Side-chain preferences of a nanobody designed against a bacterial phage-related protein

A phenylalanine on a β-strand marks the binding site on the target, a phage-related protein from bacteria. Helices flank the strand and surround it with hydrophobic and charged side chains. The binder is a 125-residue nanobody with three binding loops, CDR1 to CDR3. All structures and outcomes described here are computed, and none has been measured.

Target sequence: MDKKRNLIFYKNHFSEFFDKLPVKVQNKMDQVLYMVMILERIPIKFFKHITGTDGLYEIRVEFSSDIYRIFCCFDDGNLIVLFNGFQKKSQKTPRKEIEKALSLKADYFNDKQNPF

Starting nanobody sequence: EVQLVESGGGLVQPGGSLRLSCAASGFKLKFGFMYWVRQAPGKGLEWVSEISGYSGDTKYPQSVRGRFTISRDNAKNTLYLQMNSLRPEDTAVYYCAKADGALPVPPDTLNFDVRGQGTLVTVSS

Backbone model:
Amino acid sequence: MDKKRNLIFYKNHFSEFFDKLPVKVQNKMDQVLYMVMILERIPIKFFKHITGTDGLYEIRVEFSSDIYRIFCCFDDGNLIVLFNGFQKKSQKTPRKEIEKALSLKADYFNDKQNPF
Amino acid sequence: EVQLVESGGGLVQPGGSLRLSCAASGFKLKFGFMYWVRQAPGKGLEWVSEISGYSGDTKYPQSVRGRFTISRDNAKNTLYLQMNSLRPEDTAVYYCAKADGALPVPPDTLNFDVRGQGTLVTVSS
């Protein structure tokens, strides 16, 4: 099956979040990440632009009543670069999580241009 | 602390097979780019395989394509190199290596973030 996108993970930010999740949540998250890789168009229930940002997106995962978000951006070569994840405990996404993701996005592109 | 420990090296006859293991600690293999590289006596490092992050895509140089297979077991956090149809020129110290961050290591730089101490493979009659 042809992949439409490849996922890469900036450093260990996402993996540290992922490893603390219950196994059933990890499995659901893996399913959503797989859909992001293979679907021609990603439904908004899984993937949405963060309004007011320059190219920051969220991957959206739900399991039972628990809501999880993973911040990411596009890069050349059909890449999606994942940054931080968190469990959403209120109706609004915490500003601190968005600011962390924007900082990580900036770090990623800076590292790419200055690889030493 | 990030550590990589290779094992499984040894003496094998030409045409034989060998499976190398690399136990990783301090990070998860599932999310990063991982490599096998080798250093033959008196020579520099040579890249021999890559497995990409979450996607699991593999790459090999022509010298080993069709003979070597990189794989990983995420539950054991262990990287493998299955080496088949071994030749005397495959004699080398084999290292597993980790790329820094989200980007693959360019083959001509071989500038890895972390590398193990290596395991010796000798292919000889």
């Amino acid at each position: 099956m042809d992949k439409k996108r490849n996922l890469i993970f900036y450093k260990n930010h996402f993996s540290e979040f992922f490893d603390k999740l219950p196994v059933k949540v990890q499995n659901k998250m893996d399913q959503v990440l797989y859909m992001v890789m293979i679907l021609e168009r990603i439904p908004i229930k899984f993937f949405k632009h963060i309004t007011g940002t320059d190219g920051l997106y969220e991957i959206r995962v739900e399991f039972s009543s628990d809501i999880y978000r993973i911040f990411c951006c596009f890069d050349d070569g059909n890449l999606i670069v994942l940054f931080n994840g968190f469990q959403k405990k209120s109706q609004k996404t915490p500003r601190k999580e968005i600011e962390k993701a924007l900082s990580l996005k900036a770090d990623y592109f800076n590292d790419k241009q200055n690889p030493f | 602390e990030v550590q990589l420990v290779e094992s499984g090296g040894g003496l094998v006859q030409p045409g034989g097979s060998l499976r190398l293991s690399c136990a990783a600690s301090g990070f998860k293999l599932k999310f990063g780019f991982m490599y096998w590289v080798r250093q033959a006596p008196g020579k520099g490092l040579e890249w021999v395989s890559e497995i990409s992050g979450y996607s699991g895509d593999t790459k090999y140089p022509q010298s080993v394509r069709g003979r070597f297979t990189i794989s990983r077991d995420n539950a054991k956090n262990t990287l493998y190199l299955q080496m088949n149809s071994l030749r005397p020129e495959d004699t080398a110290v084999y290292y597993c290596a980790k790329a820094d961050g989200a980007l693959p290591v360019p083959p001509d730089t071989l500038n890895f973030d972390v590398r193990g101490q290596g395991t010796l493979v000798t292919v000889s009659s």

Residues are numbered sequentially along each chain, not by an antibody scheme. Each trial makes one or two substitutions in the nanobody and is compared with the current lead, the best design up to that point. A variant is carried forward only if it comes out ahead.

Trial 1 changes Lys30 to Tyr in CDR1 and Asp57 to Gln in CDR2. In the starting design, these residues form salt bridges with target Asp30 and Lys3, respectively. The variant comes out behind in the prediction and cannot be placed reliably on the target. Lost charge pairing is a likely cause, though the substitutions cannot be judged separately.

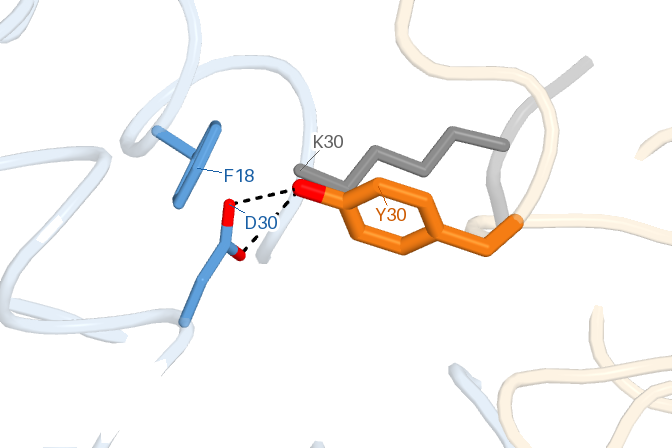
Lys30 to Tyr near target Phe18 and Asp30, with the old side chain in gray, the new one in orange and target residues in blue. Each close-up shows one of several predicted models, with close polar atoms joined by dashes; the description keeps to bonds found in a majority of the models.

Trial 2 changes only Asp57 to Met, replacing the partner of target Lys3. This is expected to reduce affinity, and no dependable binding arrangement emerges. Methionine is uncharged, so the result suggests that the carboxylate matters here.

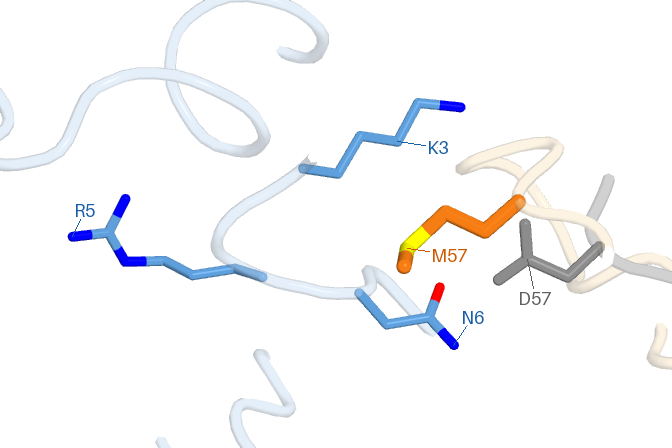
Asp57 to Met, with target Lys3, Arg5 and Asn6.

Trial 3 changes Phe31 to Tyr in CDR1, where the ring nestles among target Phe9, Phe14, Ser15 and Phe18. The result is a large predicted loss, with the nanobody's position left uncertain. Tyrosine adds only a hydroxyl, but this largely aromatic pocket may offer it neither room nor a hydrogen-bond partner.

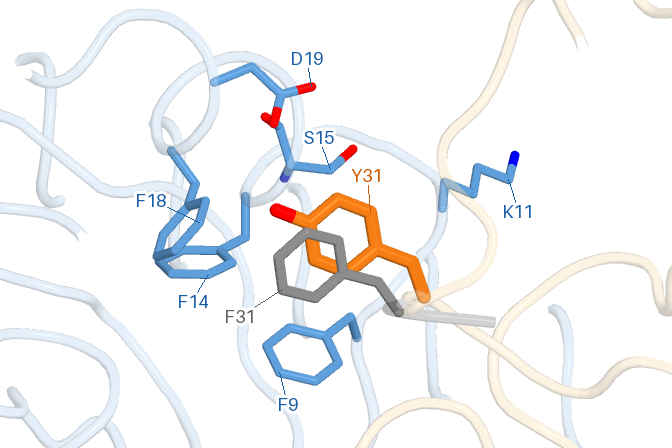
Phe31 to Tyr, overlaid on the earlier design's pose, with target Phe9, Phe14, Ser15 and Phe18.

Trial 4 changes Tyr54 to Glu in CDR2. The tyrosine lies against target Leu7, Phe9, Leu33 and Met37, and both touches and hydrogen-bonds to target Asp30. The modelled interaction gets much weaker, and the complex has no well-defined geometry. Glutamate probably covers the hydrophobic patch poorly while bringing a negative charge near the target's aspartate.

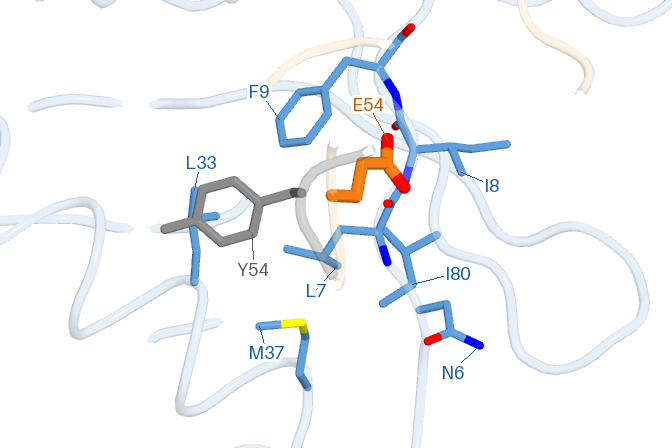
Tyr54 to Glu, overlaid on the earlier design's pose, with target Leu7, Phe9, Leu33 and Met37.

Trial 5 changes Gly32 to Phe at a CDR1 position with no consistent target contact. The variant comes out ahead in the prediction and becomes the current lead. The new ring rests on target Asn12. Elsewhere, binder Lys28 reaches target Phe18, binder Ala102 forms a main-chain hydrogen bond with target Phe9, and binder Leu103 meets target Asp111. Since the added contacts extend into CDR3, the ring may help to seat the whole nanobody.

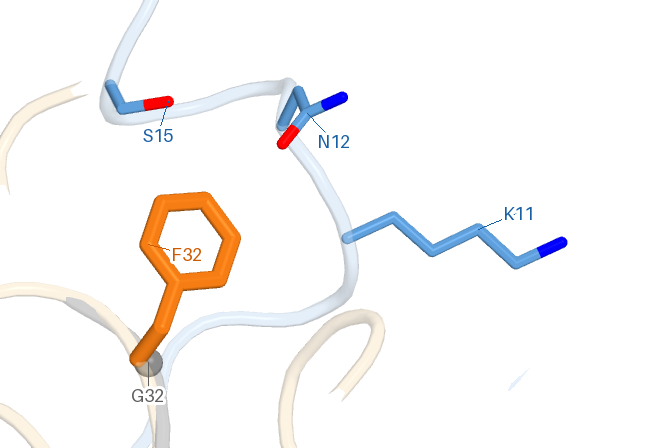
Gly32 to Phe, with target Lys11, Asn12 and Ser15.

Trial 6 changes Ala102 to Gly in CDR3. The alanine touches target Ile8, Tyr10 and Tyr108 and bonds through its backbone to that of target Phe9. The prediction is essentially unchanged, so the current lead keeps alanine. Glycine preserves the hydrogen bond but gives up the packing, and binder Leu103 parts from target Asp111. The backbone seems to matter more here than the methyl group.

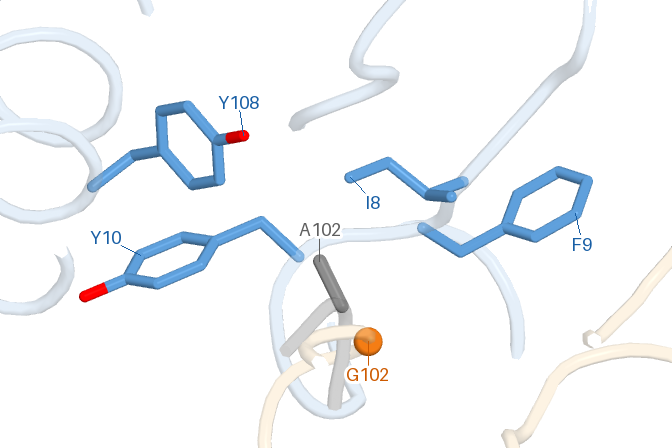
Ala102 to Gly, with target Ile8, Phe9, Tyr10 and Tyr108.

Trial 7 changes Lys28 to Tyr in CDR1. The lysine runs along target Phe18 and Asp19 and forms a salt bridge with the latter. This variant scores below the current lead, and its contacts cannot be assigned with confidence. Lysine offers a hydrocarbon stem for the ring and a positive tip for the acid, a combination that tyrosine presumably cannot match.

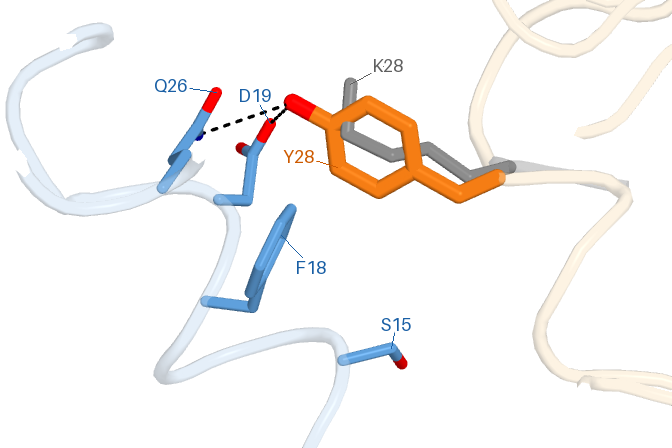
Lys28 to Tyr, with target Ser15, Phe18, Asp19 and Gln26.

Trial 8 combines Phe31 to Met with Pro104 to Val. The phenylalanine occupies the pocket lined by target Phe9, Phe14, Ser15 and Phe18, while the CDR3 proline makes no lasting contact. Together the substitutions are expected to reduce affinity sharply, and no reliable complex is obtained. Flexible methionine may fill the pocket less well, and removing proline may loosen CDR3, but neither effect is isolated.

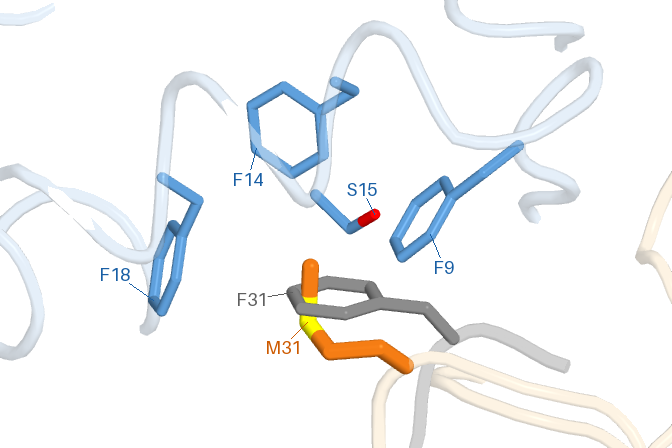
Phe31 to Met, with target Phe9, Phe14, Ser15 and Phe18.

Trial 9 changes Gly53 to Pro in CDR2, where the glycine has no persistent contact with the target. The modelled interaction gets stronger, and Pro53 joins Phe32 in the current lead. The proline ring sits against Ile8 and Phe9 of the target strand. Binder Ser55 meanwhile loses its hydrogen bonds to target Lys3 and Leu7 and its contact with target Asn6. The new nonpolar packing, perhaps helped by a stiffer loop, appears to outweigh these losses.

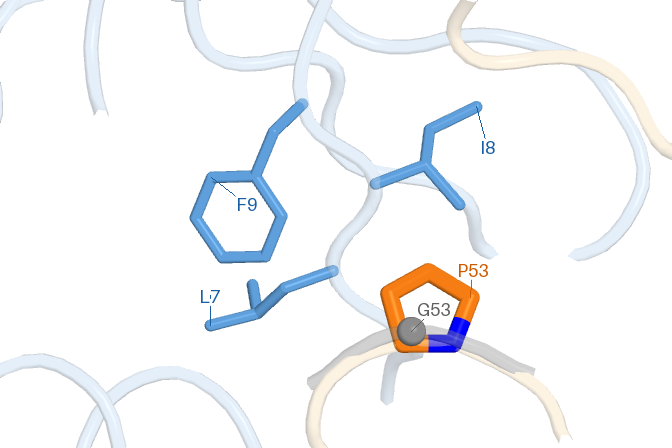
Gly53 to Pro, with target Leu7, Ile8 and Phe9.

Trial 10 pairs Lys28 to Asp with Phe32 to Tyr. The lysine contacts target Phe18 and is charge-paired with target Asp19, and the phenylalanine rests on target Asn12. The variant comes out far behind in the prediction, without a trustworthy placement. Repulsion between the new aspartate and target Asp19 is plausible, although the added hydroxyl at binder position 32 may contribute.

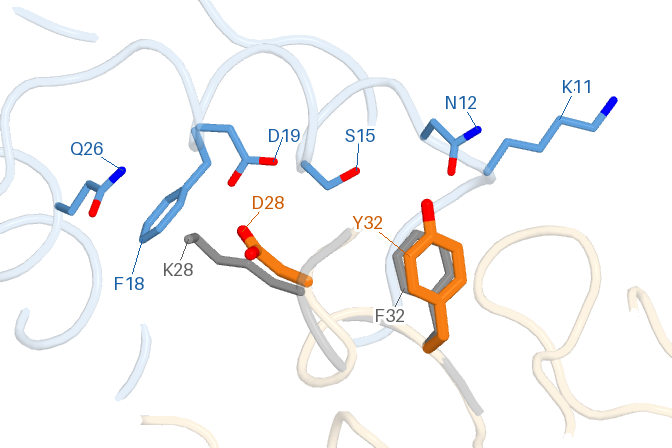
Lys28 to Asp and Phe32 to Tyr, overlaid on the earlier design's pose, with target Asn12, Phe18 and Asp19.

Trial 11 changes Ala102 to Gly and Leu103 to Phe in CDR3. The alanine touches target Ile8, Tyr10 and Tyr108, and the leucine lies on target Tyr108, Asp111 and Lys112. The outcome is a predicted gain, and both substitutions enter the current lead. Phe103 keeps the leucine's partners and adds target Tyr10. Binder Gly102 and Gly101 form main-chain hydrogen bonds with target Phe9 and Lys11, respectively, while binder Pro106 leaves target Phe116. Glycine alone makes little difference in trial 6, which points toward the larger ring, but that comparison predates Pro53 and the substitutions may cooperate.

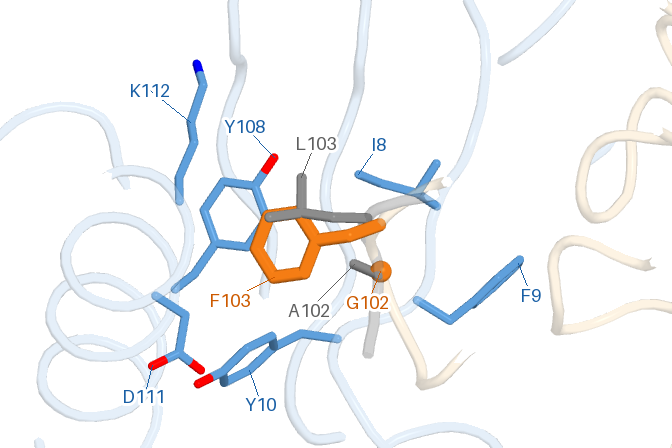
Ala102 to Gly and Leu103 to Phe, with target Phe9, Tyr10, Tyr108, Asp111 and Lys112.

Trial 12 changes Lys28 to Trp, replacing the side chain that touches target Phe18 and forms a salt bridge with target Asp19. A predicted loss follows. Tryptophan still contacts target Phe18 and hydrogen-bonds to Asp19. Binder Phe32 also regains its contact with target Asn12, and binder Tyr54 bonds to the backbone of target Asp30. These neutral interactions apparently do not make up for the ion pair.

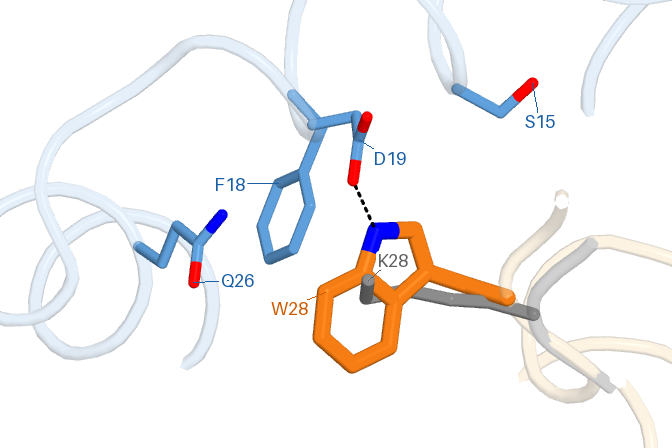
Lys28 to Trp, with target Ser15, Phe18, Asp19 and Gln26.

Trial 13 changes Phe32 to His. In the current lead, this ring only grazes target Lys11, Asn12 and Ser15. The modelled interaction gets weaker. Histidine remains in similarly faint contact with target Lys11 and Asn12, so the contacts do not readily explain the difference.

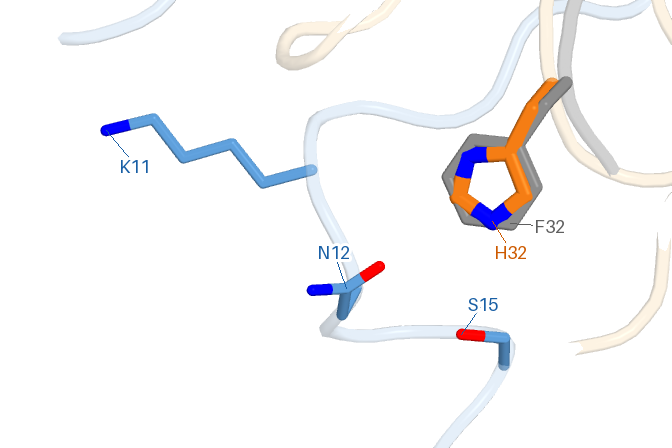
Phe32 to His, with target Lys11, Asn12 and Ser15.

Trial 14 changes Asn111 to Met at a CDR3 position with no regular partner on the target. The variant scores about level with the current lead and is not kept. Methionine reaches target Phe116, and binder Asp100 gains a salt bridge with target Lys11. Phe116 ends the target chain and may be too mobile to reward packing, but why the salt bridge brings no net benefit is unclear.

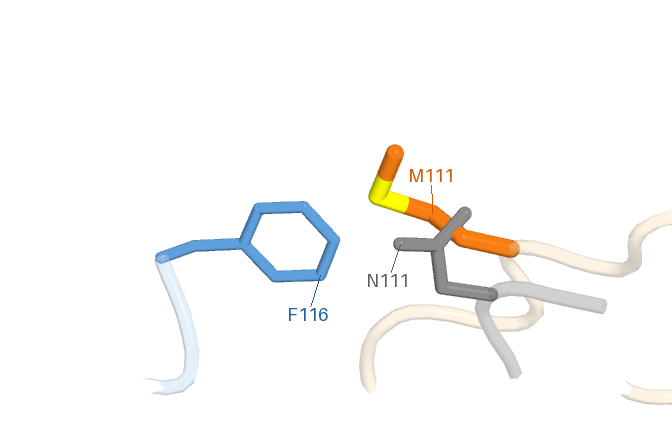
Asn111 to Met, with target Phe116.

Trial 15 changes Pro53 to Met and Tyr54 to Trp. The proline contacts target Ile8 and Phe9, and the tyrosine covers target Leu7, Phe9, Leu33 and Met37 while hydrogen-bonding to target Asp30. The pair is expected to reduce affinity. Methionine retains the proline's partners, but tryptophan loses target Met37 and the hydrogen bond. Although binder Phe32 gains target Asn12, binder Phe33, Gly101 and Phe103 lose their links to target Ile8, Lys11 and Tyr10, respectively. Extra bulk from either substitution may shift the neighbouring loops.

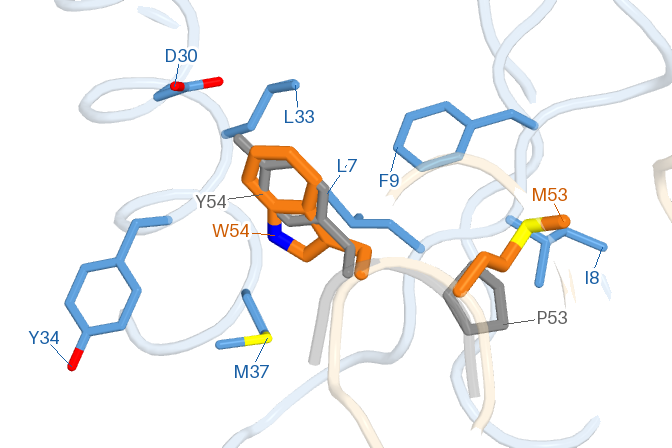
Pro53 to Met and Tyr54 to Trp, with target Leu7, Ile8, Phe9, Asp30, Leu33 and Met37.

Trial 16 changes Asp57 to Tyr, at the salt bridge with target Lys3. The variant scores below the current lead. Tyrosine settles against target Asn6 instead, while binder Pro53 separates from target Ile8, binder Ser55 leaves target Lys3, and binder Gly101 loses its bond to target Lys11. As with methionine here, the missing negative charge is the likeliest cause.

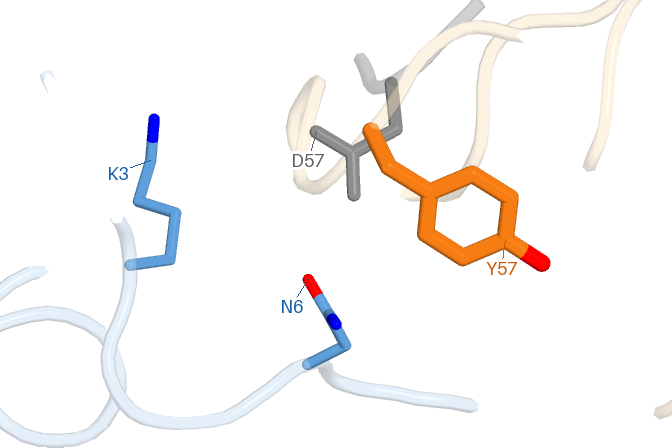
Asp57 to Tyr, with target Lys3 and Asn6.

Trial 17 changes Phe31 to Val within the pocket formed by target Phe9, Phe14, Ser15 and Phe18. The predicted loss is large, and the nanobody finds no convincing position. Short, branched valine probably leaves much of the pocket empty. Taken with the tyrosine and methionine variants, this suggests a close fit to phenylalanine.

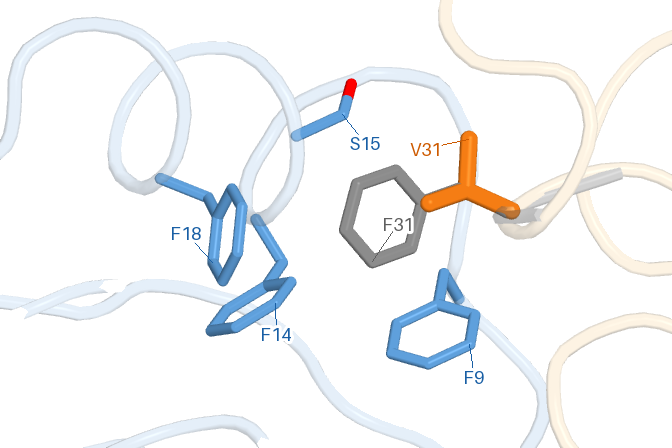
Phe31 to Val, overlaid on the earlier design's pose, with target Phe9, Phe14, Ser15 and Phe18.

Trial 18 changes Phe32 to Leu and Phe103 to Ile. The first ring brushes target Lys11, Asn12 and Ser15, and the second lies against target Tyr10, Tyr108, Asp111 and Lys112. The variant scores far below the current lead. Leucine makes no sustained contact and isoleucine keeps only target Asp111, although binder Pro106 and Asn111 now reach target Phe116. Lost packing against the target tyrosines is a plausible cause, but the share of each substitution is unknown.

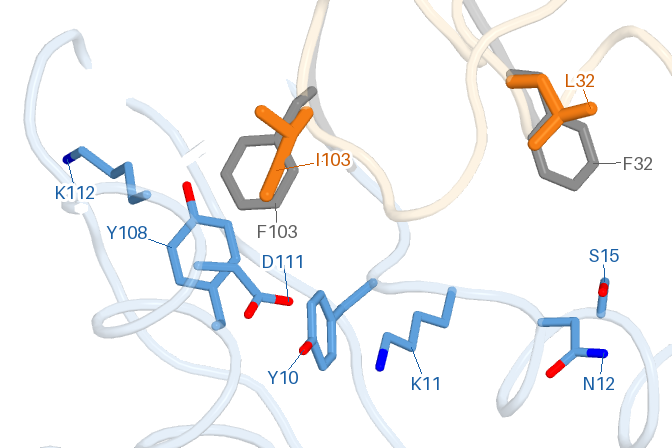
Phe32 to Leu and Phe103 to Ile, with target Tyr10, Asn12, Tyr108, Asp111 and Lys112.

The best design overall is that of trial 11, which comes out far ahead of the start in the prediction and has a confidently modelled interface. It carries Gly32 to Phe, Gly53 to Pro, Ala102 to Gly and Leu103 to Phe.

Final nanobody sequence: EVQLVESGGGLVQPGGSLRLSCAASGFKLKFFFMYWVRQAPGKGLEWVSEISPYSGDTKYPQSVRGRFTISRDNAKNTLYLQMNSLRPEDTAVYYCAKADGGFPVPPDTLNFDVRGQGTLVTVSS

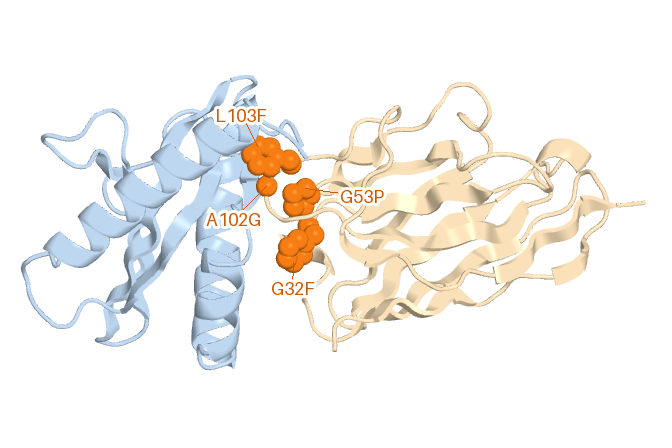
The whole final complex, with the target in pale blue, the binder in pale orange and side chains that differ from the start as orange spheres.

The predictions favor a binder that surrounds the target strand at Phe9 with closely fitting rings. Binder Phe31 fills the aromatic pocket, and binder Tyr54 covers the hydrophobic patch while hydrogen-bonding to target Asp30. Proline is preferred to glycine at binder position 53, and phenylalanine fares best at position 32 despite its light contact. In CDR3, the favored arrangement has Gly101 and a small residue at 102 bonding to the target backbone, followed by Phe103 against target Tyr10 and Tyr108.

Around this core, the predictions favor complementary charges: binder Lys28 for target Asp19, binder Asp57 for target Lys3 and, on less direct evidence, binder Lys30 for target Asp30. They disfavor trading these charges for neutral bulk, shrinking the ring at binder position 31 or adding a hydroxyl to it, placing an acid at 54, and enlarging 53 and 54 together. Reaching for the target's terminal Phe116 brings no evident predicted gain.